A nanobody against acyl carrier protein, mutation by mutation

The starting design is a 120-residue nanobody that sits against a helical face of its target, an acyl carrier protein from Gammaproteobacteria.

Target sequence: MKEREEILTAIKEIMVEMFEMDEQAITLEARLYEDLDFDSIDAVDMIVRLKEMTGKAIKAEDFKTARTIGDVVEAVYKMLNG

Starting nanobody: QVQLVESGGGLVQAGGSLRLSCAASGFTSLLYISAWFRRAPGKEREFVAYILPLGGNAEYTDSVKGRFTISRDHAKNTVSLQMNSLRPEDTAVYYCAKKNILTSEEYDYWGQGTRVTVSA

Predicted complex (target, then binder):
Amino acid sequence: MKEREEILTAIKEIMVEMFEMDEQAITLEARLYEDLDFDSIDAVDMIVRLKEMTGKAIKAEDFKTARTIGDVVEAVYKMLNG
Amino acid sequence: QVQLVESGGGLVQAGGSLRLSCAASGFTSLLYISAWFRRAPGKEREFVAYILPLGGNAEYTDSVKGRFTISRDHAKNTVSLQMNSLRPEDTAVYYCAKKNILTSEEYDYWGQGTRVTVSA
């Protein structure tokens, strides 16, 4: 199983559990704001959970250019492997 | 629905090695911290090691650092503890445990344990 697939699965589980999102809407191509209504408050909560999942010093700056779920997956992947 | 079953315990001489395994069934979420605890005769259960759900970061109690390694395989739904350079004070029942990071502050799922005896 690829690490990116595990990251995506974890993001989906967090979004479904914390933000009550429809799991089927959470695709790599989904746009955070336009498709998922994922705002800056949601982003803070997500970052806290990602820190807990990874033990990494994850900051909002690490996601400043992310527009899609796929962008978030890649950012987390780089943090785990950089 | 989640069931944790430990295996791999036994009798070993000091300086030896054992590998414990924890099989999880009915469990599909990635949102769990996985851990090993142990209880020596006459003592309370104590933390040994945990591993985070992503990226493989792990923490160990001081007395086992450098000797024990926790690992996890998501595809096989297993958690393992490699125990090297065993000492008589490592003698205990070892328990596998899991905690959901979103919903719980405590470990809610426990196995029944596997006994490790380390002889001098």

All structures and binding changes described here are a model's predictions, not measurements. Residues are numbered sequentially along each chain, without an antibody numbering scheme.

All three of the nanobody's binding loops take part. In CDR1, Ser29, Leu30 and Leu31 gather around the target's Glu13. In CDR2, Leu52, Pro53 and Leu54 rest against the target's Met53, while Asn57 hydrogen-bonds to the target backbone nearby. In CDR3, Ile101 also meets that methionine, and Leu102 lies on a neighboring patch. Framework residue His74 touches the target's Glu6. This design is the first running best.

The first mutation is L31P, in CDR1, and the modelled interaction gets far weaker. Leu31 lies against the target's Glu13 and Met53, whereas with proline the model cannot place the nanobody reliably. Proline has less reach and restricts the backbone, so lost packing or a distorted loop could be responsible. Leu31 stays.

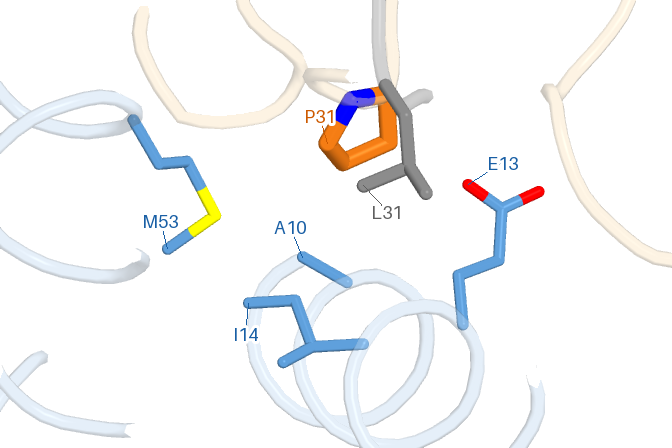
L31P near target Glu13 and Met53, with the old side chain in gray, the new one in orange and target residues in blue. Throughout, dashed lines are the polar contacts of just the one model drawn; the description keeps to bonds found in a majority of the models.

With L102F in CDR3, the design ranks higher. Leucine touches the target's Glu17, Met18 and Arg49. Phenylalanine gives up Glu17, keeps the others and adds Ile14, Glu52 and Met53, while the nanobody's Ile101 also gains contact with Glu52. The broad ring probably covers this partly hydrophobic patch more fully. This design becomes the running best.

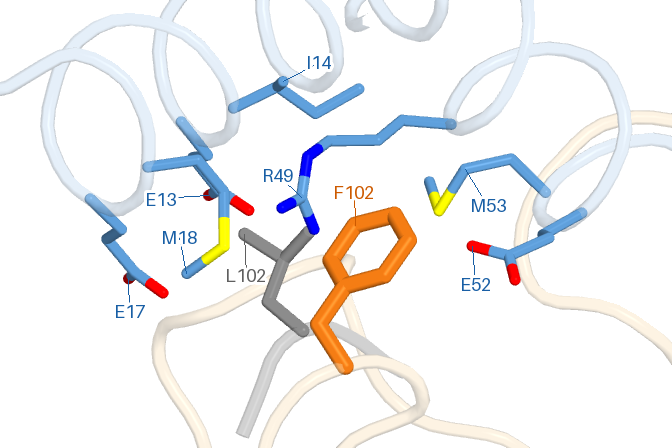
L102F among target Ile14, Glu17, Met18, Arg49, Glu52 and Met53.

The CDR1 mutation S29T is computed to be unfavorable. Serine hydrogen-bonds to the target's Glu13, but threonine only rests against it. Both carry a hydroxyl, so the added methyl group may keep it from pointing at the carboxylate. Ser29 is retained.

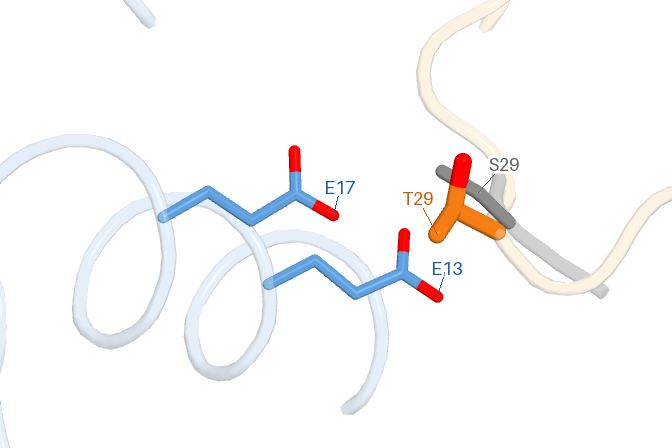
S29T beside target Glu13 and Glu17.

L54G, in CDR2, makes the nanobody far less likely to bind, by the model. Leu54 nestles among the target's Glu6, Ile7, Ala10, Met53 and Thr54, and its backbone hydrogen-bonds to that of Met53. The glycine design has no dependable placement, suggesting that the leucine side chain is a hydrophobic anchor. The mutation is dropped.

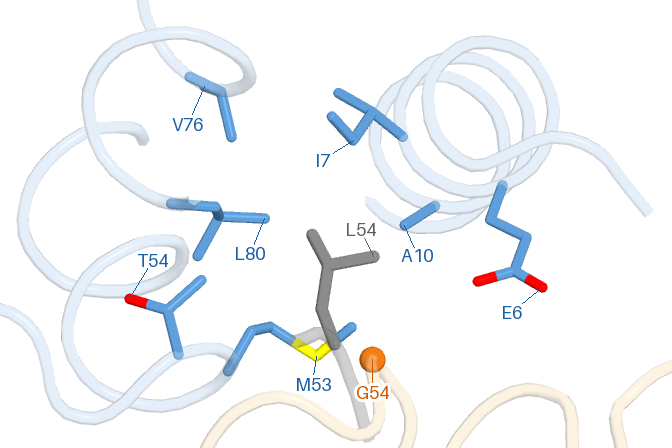
L54G laid onto the earlier design's pose, near target Ile7, Ala10 and Met53.

Next comes L30M in CDR1, and the modelled interaction gets stronger. Methionine preserves leucine's contacts with the target's Glu6 and Thr9 and the backbone hydrogen bond to Glu13, and now packs against Glu13 too. Its flexible, unbranched chain may follow the helix surface more closely. Although the nanobody's Leu54 loses touch with target Ala10, L30M joins L102F in the running best.

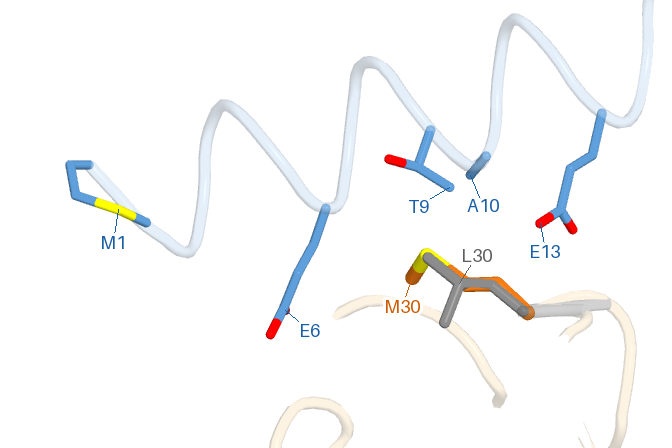
L30M alongside target Glu6, Thr9, Ala10 and Glu13.

A design carrying L54T ranks far lower. Leucine's contacts with the target's Glu6, Ile7, Met53 and Thr54 give way to an uncertain arrangement of the two proteins. Threonine is shorter and more polar, probably a poor match for the hydrophobic side chains here. The running best is unchanged.

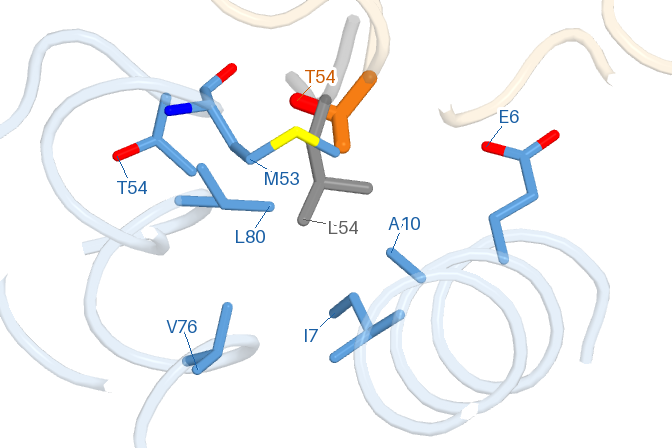
L54T overlaid on the earlier design's pose, with target Ile7, Met53 and Thr54.

At the same position, L54H is computed to be strongly unfavorable. Where leucine fits against the target's Ile7 and Met53, histidine leaves the model unsure how the complex forms. Its flat, polar ring has bulk, but apparently not a suitable shape or chemistry. Leu54 stays.

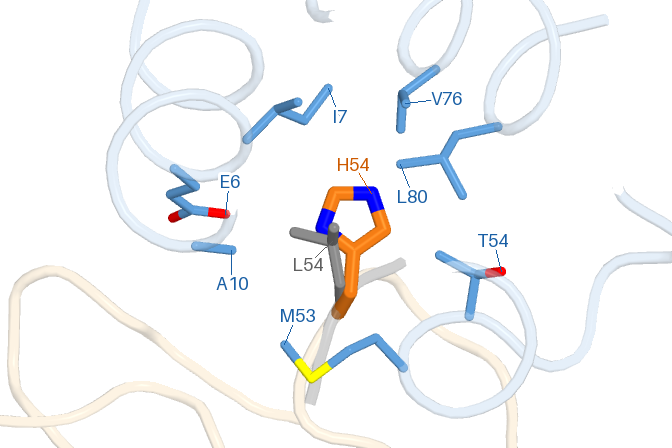
L54H placed on the earlier design's pose, among target Glu6, Ile7 and Met53.

With L54V, the modelled interaction gets much weaker. Valine retains the backbone hydrogen bond to the target's Met53 and contact with Met53 and Thr54, but no longer reaches Glu6 or Ile7. Being hydrophobic seems insufficient without leucine's length, and valine is set aside.

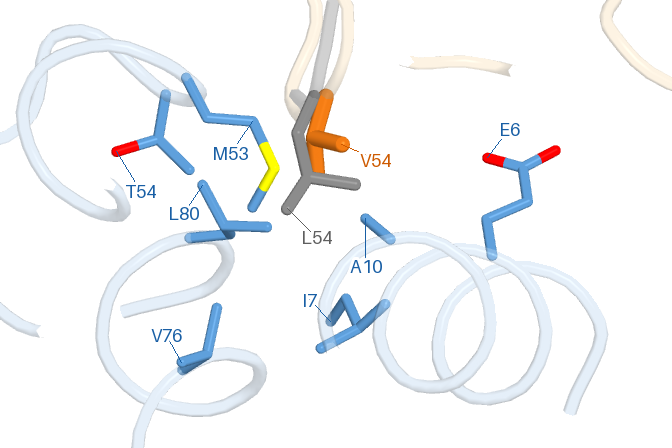
L54V with target Glu6, Ile7, Met53 and Thr54.

Back in CDR1, S29Y ranks far below the running best. Serine's hydrogen bond to the target's Glu13 disappears, and tyrosine only grazes that residue. The ring likely carries its hydroxyl too far out to serve the same purpose, so serine remains.

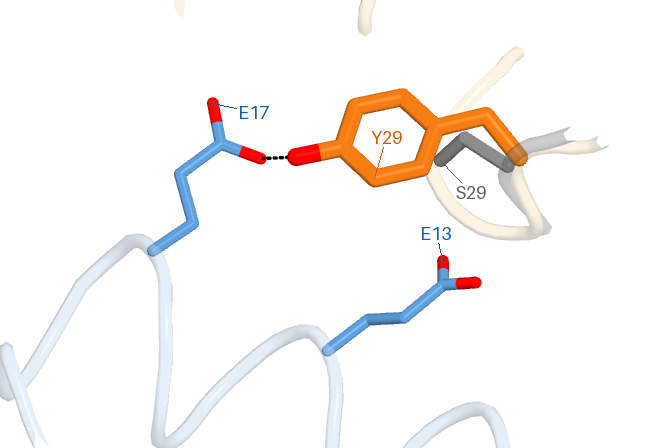
S29Y near target Glu13 and Glu17.

The CDR2 mutation N57T leaves the ranking about the same. In the running best, Asn57 hydrogen-bonds to the target backbone at Thr54 and Gly55. Threonine keeps only the Thr54 bond, which suggests the other contributes little. Asn57 is kept.

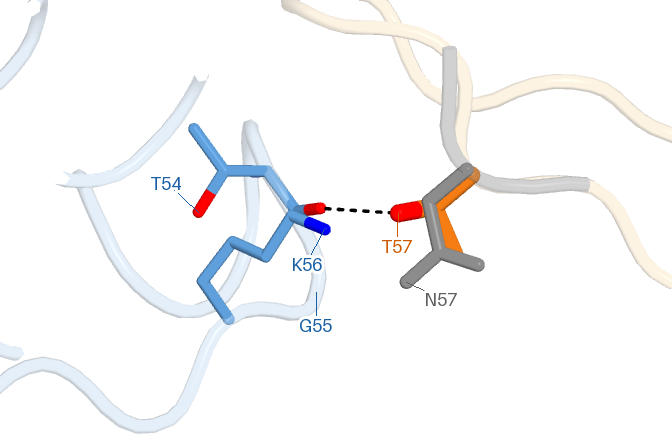
N57T beside target Thr54, Gly55 and Lys56.

F102W, in CDR3, makes binding less likely, by the model. Tryptophan still meets the target's Ile14, Arg49 and Met53, but loses Met18 and trades packing against Glu52 for a hydrogen bond. The larger ring may sit less snugly, at a cost that the new bond does not repay. Phe102 stays.

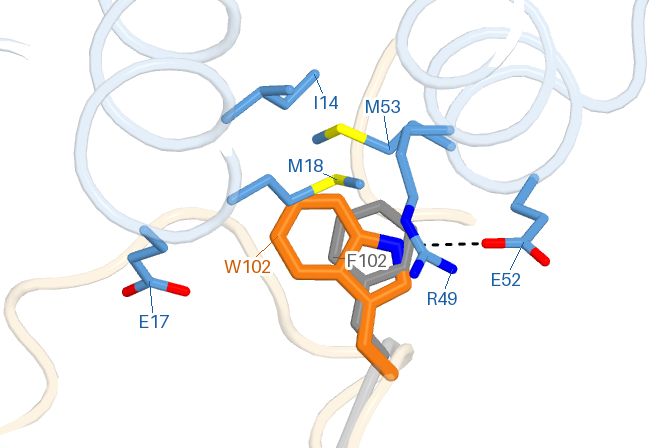
F102W among target Ile14, Met18, Arg49, Glu52 and Met53.

Elsewhere in CDR3, N100R strengthens the modelled interaction. Asparagine has no consistent contact with the target, whereas arginine forms a salt bridge with its Glu17. A long, positively charged side chain appears to recruit an acidic residue that asparagine cannot reach. The nanobody's Met30 stops packing against target Glu13, but N100R is carried forward with L30M and L102F.

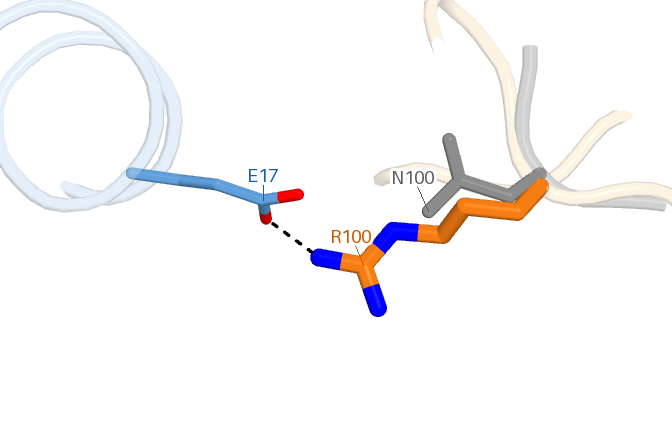
N100R with target Glu17.

The design with M30K ranks lower. In the running best, Met30 lies along the target's Glu6, Thr9 and Ala10. Lysine keeps Thr9, Ala10 and the backbone hydrogen bond to Glu13, adds packing against Glu13 and forms a salt bridge with Glu6. Meanwhile, the nanobody's Leu54 loses its contact with Glu6. That disturbance, or the cost of partly burying a charge, may outweigh the bridge. Met30 remains.

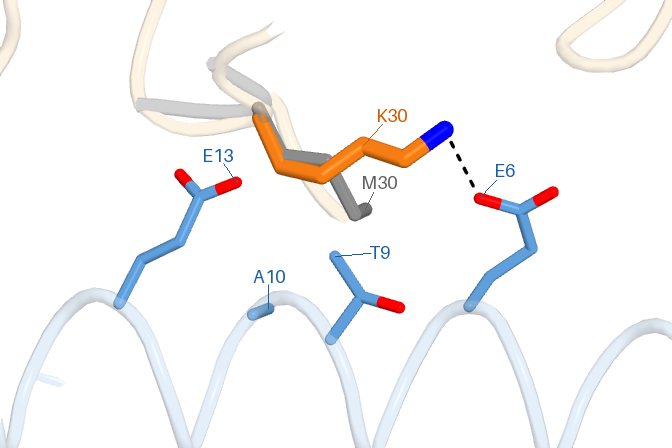
M30K alongside target Glu6, Thr9, Ala10 and Glu13.

N57D is computed to be roughly neutral. Asparagine's hydrogen bonds to the target backbone at Thr54 and Gly55 are lost, leaving only glancing contact. Aspartate lacks the amide's hydrogen bond donor, yet this seems to cost little. The running best stands.

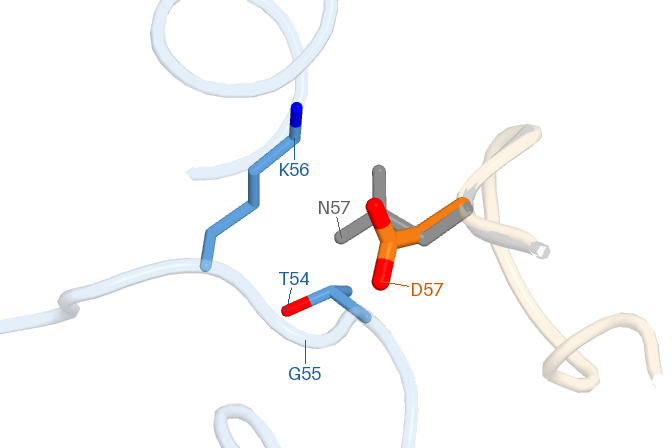
N57D near target Thr54, Gly55 and Lys56.

With M30Y, the modelled interaction weakens. Tyrosine keeps methionine's contacts and also packs against the target's Glu13, while the nanobody's His74 loses contact with target Glu6. A rigid ring may crowd this area, though the contacts alone do not settle the cause. Methionine is retained.

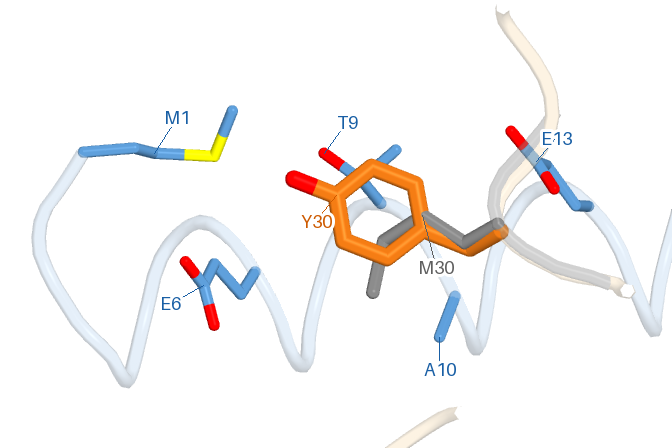
M30Y beside target Glu6, Thr9, Ala10 and Glu13.

In CDR2, L54W ranks far lower. Leucine in the running best touches the target's Glu6, Ile7, Ala10, Met53 and Thr54. Tryptophan keeps the backbone hydrogen bond and reaches target Met1, Leu50 and Val76, but gives up Glu6 and Ile7. The nanobody's Met30 also gains target Met1, and its His74 loses Glu6. The bulky ring seems to rearrange a site that suits leucine, and it is not adopted.

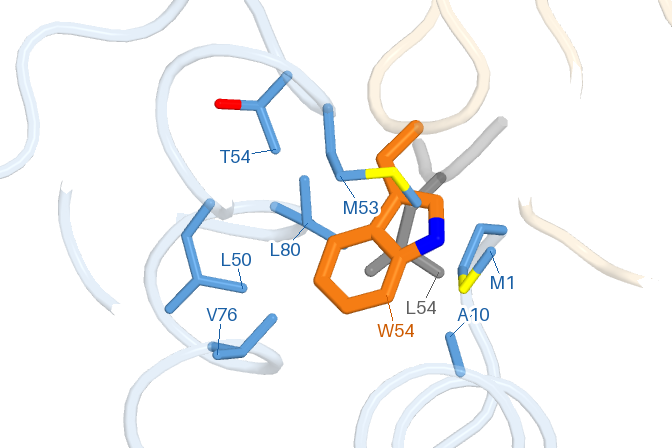
L54W among target Met1, Ala10, Leu50, Met53, Thr54 and Val76.

N57H leaves the nanobody about as likely to bind, by the model. Histidine merely brushes the target's Thr54 and Gly55, where asparagine forms hydrogen bonds. Those bonds again look dispensable, but with no gain, Asn57 stays.

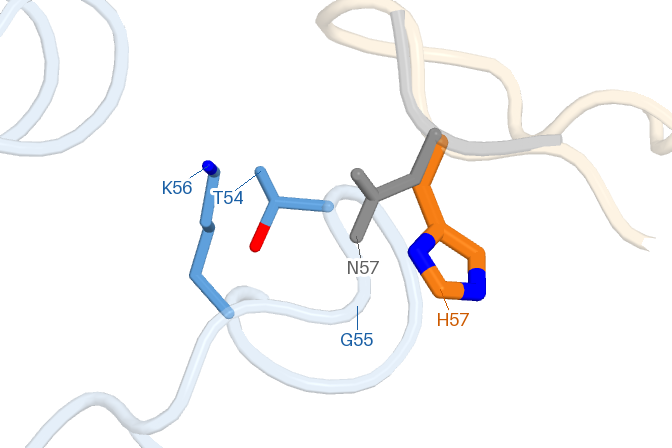
N57H with target Thr54, Gly55 and Lys56.

The CDR3 mutation R100L is computed to be unfavorable. The salt bridge to the target's Glu17 disappears, and leucine finds no lasting contact in its place. This supports the idea that arginine helps through its charge, and Arg100 is kept.

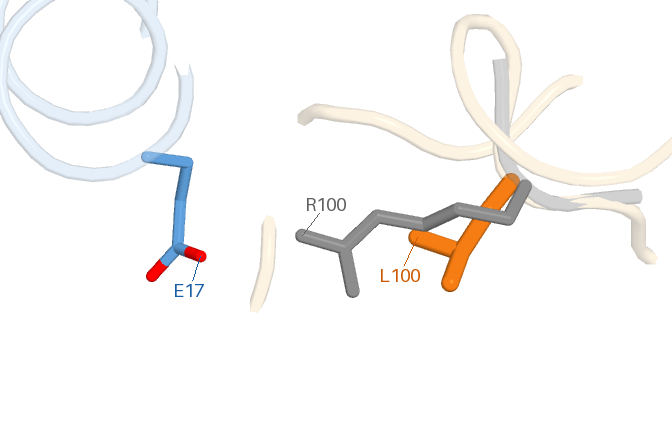
R100L near target Glu17.

With R100K, the ranking is essentially unchanged. Lysine, like arginine, forms a salt bridge with the target's Glu17, so a positive charge on a long side chain appears to be enough. The running best keeps arginine.

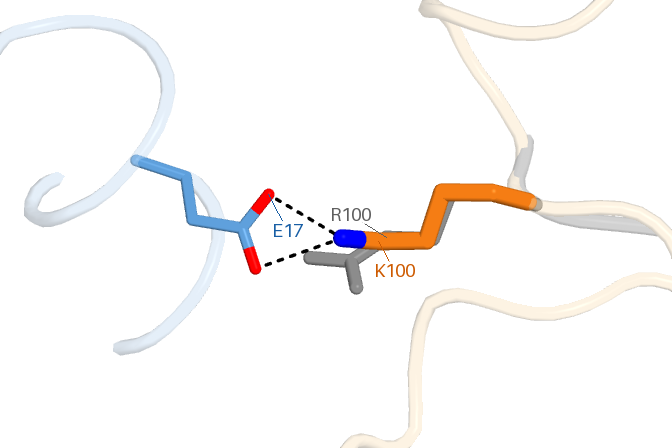
R100K beside target Glu17.

The best design overall combines L30M, N100R and L102F. It ranks far higher than the starting design, and its interface is predicted with confidence.

Final nanobody: QVQLVESGGGLVQAGGSLRLSCAASGFTSMLYISAWFRRAPGKEREFVAYILPLGGNAEYTDSVKGRFTISRDHAKNTVSLQMNSLRPEDTAVYYCAKKRIFTSEEYDYWGQGTRVTVSA

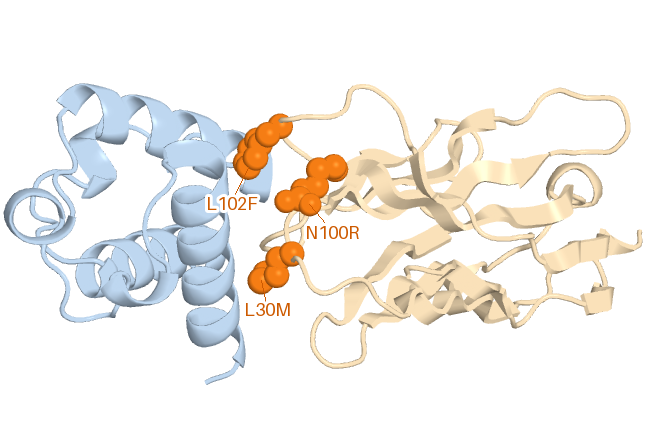
The whole final complex, with the target in pale blue, the nanobody in pale orange and the side chains from L30M, N100R and L102F as orange spheres.

Against this target, the predictions favor closely fitted hydrophobic side chains around its Met53. The nanobody's position 54 calls for leucine, since every smaller, more polar or bulkier replacement tried ranks far lower. Position 102 does better with phenylalanine than with leucine or tryptophan. Position 30 prefers flexible, uncharged methionine to leucine, lysine or tyrosine, and Leu31 should not give way to proline.

For the target's acidic residues, the predictions favor a small serine at nanobody position 29 to hydrogen-bond with Glu13, and arginine or lysine at position 100 to pair with Glu17. Position 57 tolerates each replacement tried. The changes to avoid are added bulk at position 29 and new polar bonds gained at the expense of existing packing.